# Designing a nanobody against the chaperone Tir

The target is a protein from Comamonadaceae annotated as molecular chaperone Tir, possibly a single domain of it. The binding site combines helices, strands and neighboring loops.

Target sequence: MNRQDYVNLVTGLYKAVGISTAPDPAVNHVSVAGSTVGLVYDDASAPNTLFVYVDLGNPARPDLDHRLLICNAAIGSEANGLGHFARWEDSGSVIYRVAMPVTPATKPAELADAIVRHQAAAHNQFQQVCS

Starting nanobody: EVQLVESGGGLVQAGGSLRLSCAASGFTGTFKLMTWYRQAPGKEREWVAAITIDGSAQYADSVKGRFTISRDNSKNTVYLQMNSLKPEDTAVYYCNVAKNLITLEKDDYWGQGTQVTVSS

In silico complex, binder last:
Amino acid sequence: MNRQDYVNLVTGLYKAVGISTAPDPAVNHVSVAGSTVGLVYDDASAPNTLFVYVDLGNPARPDLDHRLLICNAAIGSEANGLGHFARWEDSGSVIYRVAMPVTPATKPAELADAIVRHQAAAHNQFQQVCS
Amino acid sequence: EVQLVESGGGLVQAGGSLRLSCAASGFTGTFKLMTWYRQAPGKEREWVAAITIDGSAQYADSVKGRFTISRDNSKNTVYLQMNSLKPEDTAVYYCNVAKNLITLEKDDYWGQGTQVTVSS
Repeated sequence: MNRQDYVNLVTGLYKAVGISTAPDPAVNHVSVAGSTVGLVYDDASAPNTLFVYVDLGNPARPDLDHRLLICNAAIGSEANGLGHFARWEDSGSVIYRVAMPVTPATKPAELADAIVRHQAAAHNQFQQVCS
Repeated sequence: EVQLVESGGGLVQAGGSLRLSCAASGFTGTFKLMTWYRQAPGKEREWVAAITIDGSAQYADSVKGRFTISRDNSKNTVYLQMNSLKPEDTAVYYCNVAKNLITLEKDDYWGQGTQVTVSS
């Protein structure tokens, strides 16, 4: 998959959901159930991977990073190909990051489904950590 | 044209309850996503709760267990039941509706807001 394939994929997603704005060639953000979701492609470092980031904000909890590490271990033991919690280094926000395998044959409908599923999974897991 | 009207705000003592509603008019379909946001004075707007057309609900950590979002698809109306209210819940509450689950925020429809004030 190359840069143009990414642009075509996000363009197809935008058409499917009624967004008329042209996509950025590298990084695009959408809103899903009030969450910001990033779609990041770097053809140089990871040409077959689309990174999906769910922004969960930066709640003020002193034990949160410890709990996130515990949750990451549990996620890895329970599910195939799911994401992990991390801190975004620039903003300090908690994100849920998923590495999605992509090819030139990846369809916009597959991306739409993945975005919705990963946003839901991120919030469900995050609610458990913060409770 | 789509119009949203929030109602149900007011003044309540800590520990009390309020029920917000938001009725959408001017759209012949059913919105796939309905969301509540709030904005306290001097703070950025924050997401509170969202509900999809099939009834799946999500909540911000700060309100989980106290607030319940629901919707009536036949009326294009979303509700927020707010229990065990705290002074920290004081804000203007906005409803937001979207035709699709994946949007750009600028393409959503917003209400004018309803004030909620929780006294200690």

Residues are numbered sequentially along each chain, not by an antibody scheme. Nothing here is measured in the laboratory: all structures and binding effects are computed predictions. Each mutant is compared with the working design, the best so far.

## 1. Asn100→Val

What happens when Asn100→Val makes this CDR3 position nonpolar?

Prediction: The calculation disfavors it. Asparagine rests against target Val17 and hydrogen-bonds to its backbone. Valine's side chain cannot make that bond, which may explain why the mutant has no reliable placement.

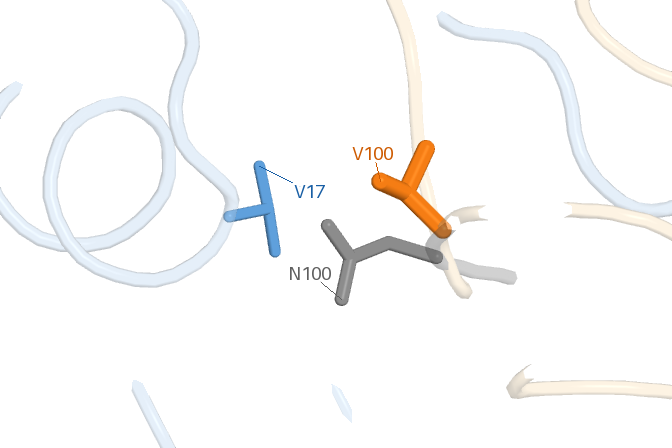
Asn100→Val beside target Val17, with the old side chain gray, the new one orange and target residues blue. Dashes in these pictures mark polar contacts in a single prediction; a bond that most other predictions lack is treated as absent in the text.

## 2. Ile102→Leu + Thr103→Ile

How does CDR3 respond to Ile102→Leu + Thr103→Ile?

Prediction: The pair is strongly disfavored. Ile102 nestles among target Val17, Val30, Val32, Ala112, Ile115 and Val116, while Thr103 pairs backbone to backbone with target Ser31. The mutant's placement is uncertain, and either change could be responsible.

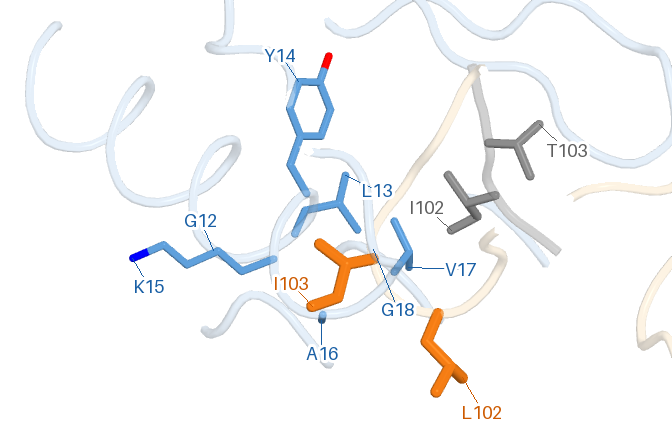
Ile102→Leu + Thr103→Ile laid onto the earlier pose, with target residues Gly12 through Gly18.

## 3. Asp54→Arg + Asn100→Thr

What follows from Asp54→Arg + Asn100→Thr, in CDR2 and CDR3?

Prediction: This mutant is favored by the calculation and becomes the working design. Asp54 has no steady partner, whereas arginine forms a salt bridge with target Asp113. Thr100 gives up the backbone bond and only grazes target Val17.

The nanobody also shifts. Its Leu33, Glu44 and Glu46 gain contact with target Val116, Pro59 and Gln127, respectively. Its Trp47 loses target Ala33 and Gly34, and its Gln58 loses a hydrogen bond to target Gln119. Neither change can be credited alone.

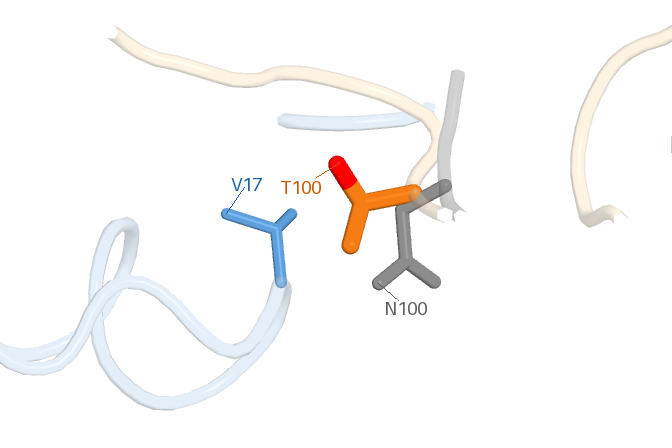
Asn100→Thr beside target Val17.

## 4. Leu101→His

Where does Leu101→His in CDR3 lead?

Prediction: It is heavily disfavored. Leucine lies against target Val116, and with histidine no dependable binding position emerges. A polar ring probably suits this greasy spot poorly.

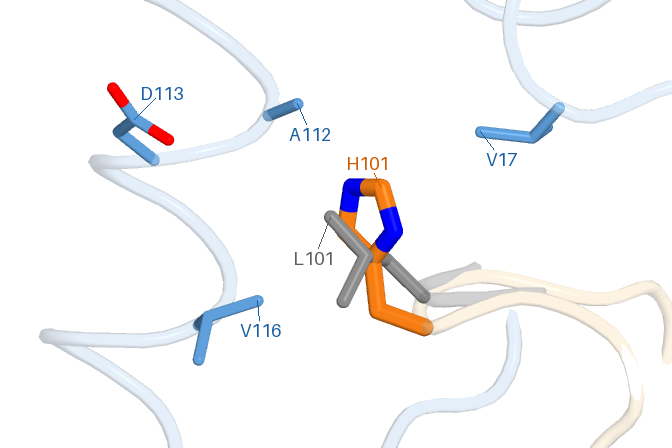
Leu101→His near target Val17, Ala112, Asp113 and Val116.

## 5. Leu101→Glu

And Leu101→Glu, which adds a charge?

Prediction: The calculation strongly disfavors it. In place of leucine's contact with target Val116, a carboxylate sits near target Asp113. Repulsion likely compounds the loss of nonpolar packing.

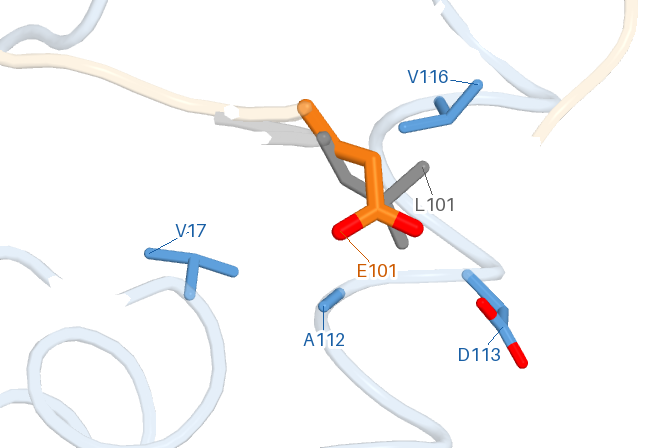
Leu101→Glu near target Val17, Ala112, Asp113 and Val116.

## 6. Thr35→Asp

What does Thr35→Asp do in CDR1?

Prediction: This change is sharply disfavored. Threonine only brushes target Ala33, yet the mutant cannot be placed with confidence. Burying a charge beside a nonpolar residue may be the cost.

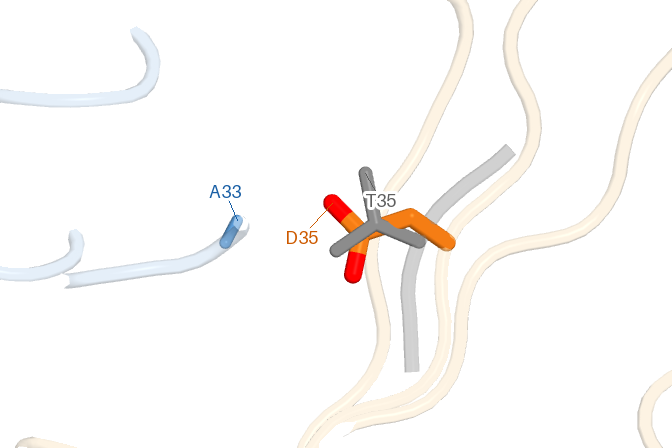
Thr35→Asp beside target Ala33.

## 7. Leu33→Gly + Thr100→Val

How does Leu33→Gly + Thr100→Val, in CDR1 and CDR3, compare?

Prediction: It is strongly disfavored by the calculation. Glycine removes the side chain covering target Ala33 and Val116, and valine removes a hydroxyl near target Val17. No reliable pose results, and the two effects cannot be separated.

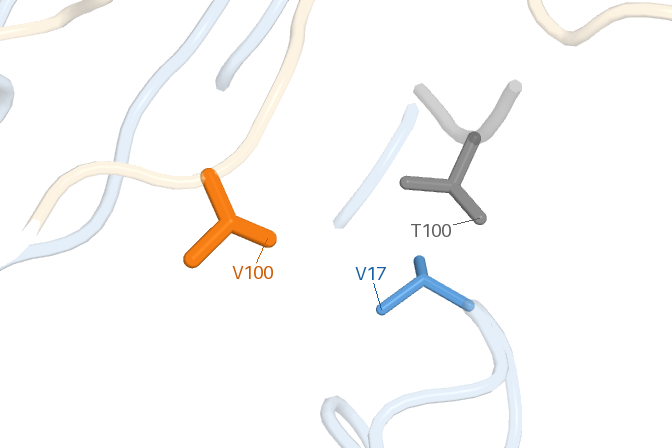
Thr100→Val laid onto the earlier pose, beside target Val17.

## 8. Thr100→Leu

What about a larger nonpolar side chain, Thr100→Leu?

Prediction: The calculation heavily disfavors it. Threonine's light touch on target Val17 gives way to an uncertain placement. Together with the valine mutants, this suggests that position 100 prefers some polarity.

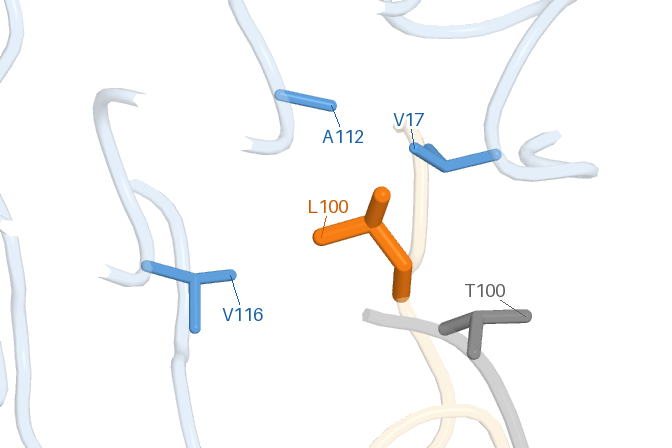
Thr100→Leu laid onto the earlier pose, near target Val17, Ala112 and Val116.

## 9. Thr103→Tyr

How does an aromatic ring fare in CDR3, with Thr103→Tyr?

Prediction: It is strongly disfavored. Thr103 bonds to target Ser31 through its backbone, which tyrosine could do in principle. Yet the mutant finds no settled pose, perhaps because the ring obstructs that close approach.

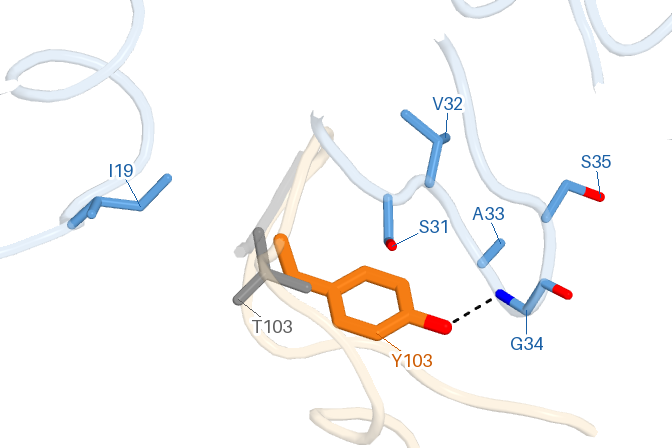
Thr103→Tyr near target Ile19 and Ser31 through Ser35.

## 10. Tyr59→Phe + Thr100→Tyr

What comes of Tyr59→Phe + Thr100→Tyr, in CDR2 and CDR3?

Prediction: The combination is disfavored. Either ring at position 59 just skims target Asn124. Tyr100 grazes target Gly18 as well as Val17. These small differences do not explain the result.

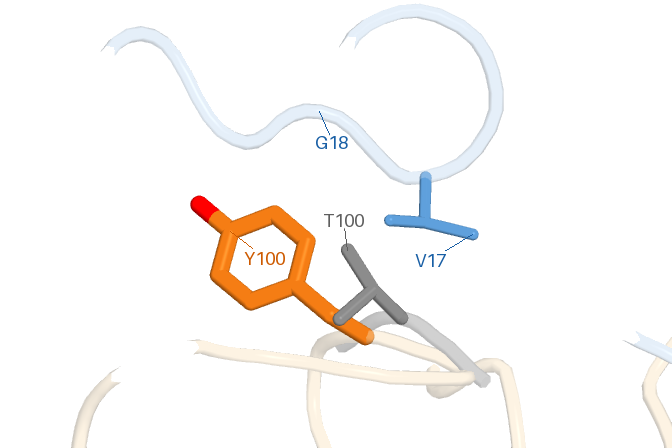
Thr100→Tyr beside target Val17 and Gly18.

## 11. Thr100→Lys

How is the long, positive side chain of Thr100→Lys received?

Prediction: The calculation disfavors it. Lysine replaces a faint contact with target Val17 by a hydrogen bond to the backbone of target Gly18. However, binder Leu33, Glu44 and Leu104 lose target Val116, Pro59 and Tyr14, respectively. Those losses apparently outweigh the new bond.

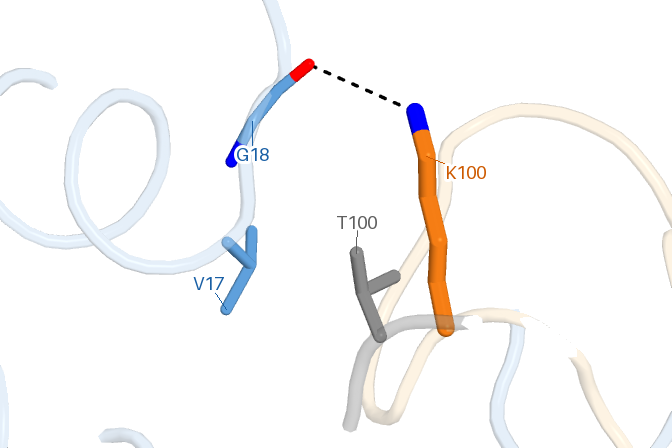
Thr100→Lys beside target Val17 and Gly18.

## 12. Leu104→Tyr

Further along CDR3, what does Leu104→Tyr do?

Prediction: This mutant is disfavored. Leucine contacts target Tyr14 and Ile19. Tyrosine keeps Ile19, reaches target Pro23 and bonds to the backbone of target Thr21, but leaves Tyr14. That departure may matter, though the contacts do not settle it.

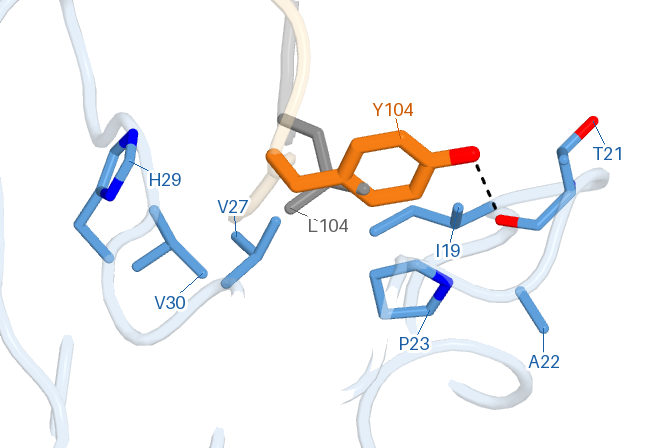
Leu104→Tyr near target Ile19, Thr21, Pro23 and Val30.

## 13. Asp108→Asn

What happens when Asp108→Asn removes a charge from CDR3?

Prediction: The change is favored and joins the working design. Aspartate only skims target Ser31, Ala33 and Gly34, whereas asparagine hydrogen-bonds to Ser31. A neutral amide can donate bonds and is probably easier to bury.

Elsewhere, binder Thr35 settles against target Ala33, binder Tyr37 bonds to target Gln119, and binder Thr100 meets target Gly18. Binder Leu101 loses target Val116.

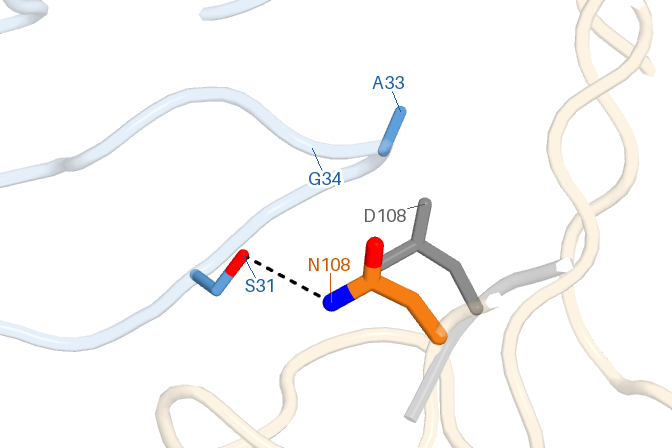
Asp108→Asn near target Ser31, Ala33 and Gly34.

## 14. Thr103→Gly

And if Thr103→Gly removes a side chain altogether?

Prediction: The calculation favors it, and it is carried forward. Glycine loses threonine's additional hydrogen bond to target Ser31 but keeps the backbone pairing. Binder Leu33 and Leu101 regain target Ala33 and Val116, respectively, and binder Asn108 bonds to the backbone of target Gly34. Less bulk or more flexibility may let the loop seat better.

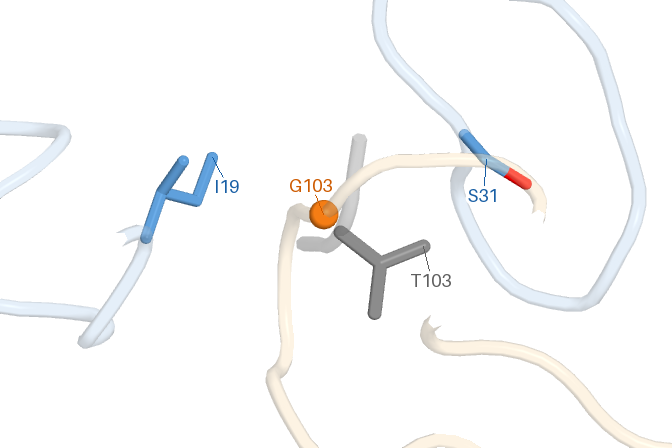
Thr103→Gly near target Ile19 and Ser31.

## 15. Leu101→Pro

How does CDR3 respond to the rigid ring of Leu101→Pro?

Prediction: The calculation is essentially indifferent, so leucine stays. Proline trades contact with target Val116 for target Val17. Given the histidine and glutamate results, nonpolar character seems more important here than exact shape.

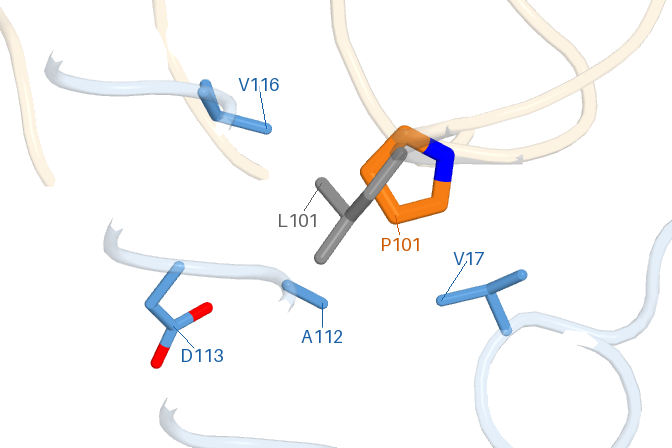
Leu101→Pro near target Val17, Ala112, Asp113 and Val116.

## 16. Gly103→Phe

What is the effect of Gly103→Phe?

Prediction: It is heavily disfavored. Glycine pairs with the backbone of target Ser31, while the mutant has no trustworthy placement. As with tyrosine, crowding is a plausible cause.

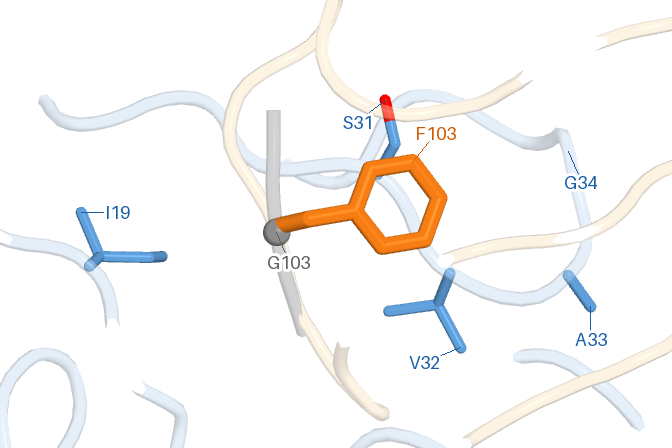
Gly103→Phe near target Ile19 and Ser31 through Gly34.

## 17. Gln58→Val

What does the shorter side chain of Gln58→Val do in CDR2?

Prediction: The calculation strongly disfavors it. Glutamine lies along target Arg117, whereas valine merely brushes target Ala120. Binder Leu101 and Ile102 also lose target Val116 and Leu13, respectively, suggesting that glutamine's reach helps seat the whole interface.

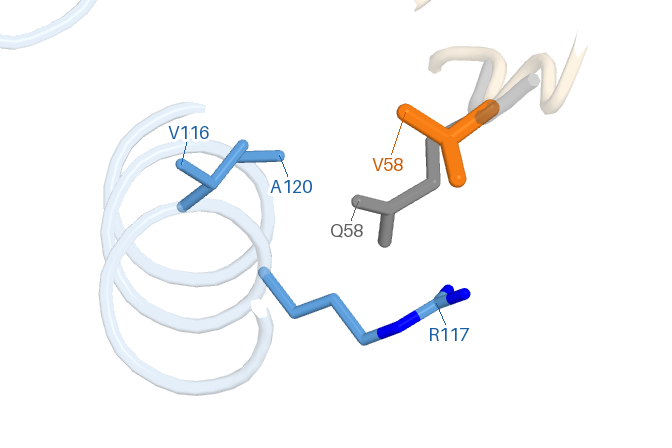
Gln58→Val near target Val116, Arg117 and Ala120.

## What this target wants

The best design is mutant 14, carrying Asp54→Arg + Asn100→Thr + Thr103→Gly + Asp108→Asn. The calculation strongly favors it over the start and models its interface confidently.

Final nanobody: EVQLVESGGGLVQAGGSLRLSCAASGFTGTFKLMTWYRQAPGKEREWVAAITIRGSAQYADSVKGRFTISRDNSKNTVYLQMNSLKPEDTAVYYCNVAKTLIGLEKDNYWGQGTQVTVSS

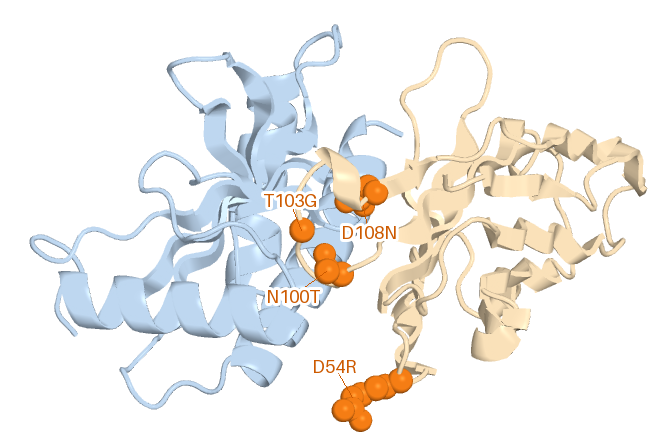
The final complex, with the target pale blue, the binder pale orange and side chains that differ from the start as orange spheres.

The predictions favor a nonpolar center. Binder Ile102 sits among target Leu13, Val30, Val32, Ala112 and Ile115, flanked by a nonpolar residue at 101, while binder Leu33 covers target Ala33 and Val116. At target Ser31, they favor glycine at binder position 103 for backbone pairing and a neutral amide at 108. A small polar residue appears to suit position 100.

Around this center, binder Gln58 meets target Arg117. Binder Tyr37, Trp47 and Asp61, never varied, engage the target helix from Gln119 to Gln128. Arg54 is retained, but its salt bridge is not among the final contacts, so its contribution is uncertain.

The predictions argue against aromatic bulk at binder position 103, negative charge at 35 or 101, histidine at 101, large or purely nonpolar side chains at 100, tyrosine at 104 and valine at 58. A new hydrogen bond alone does not assure better predicted binding, especially when nonpolar contacts are lost with it.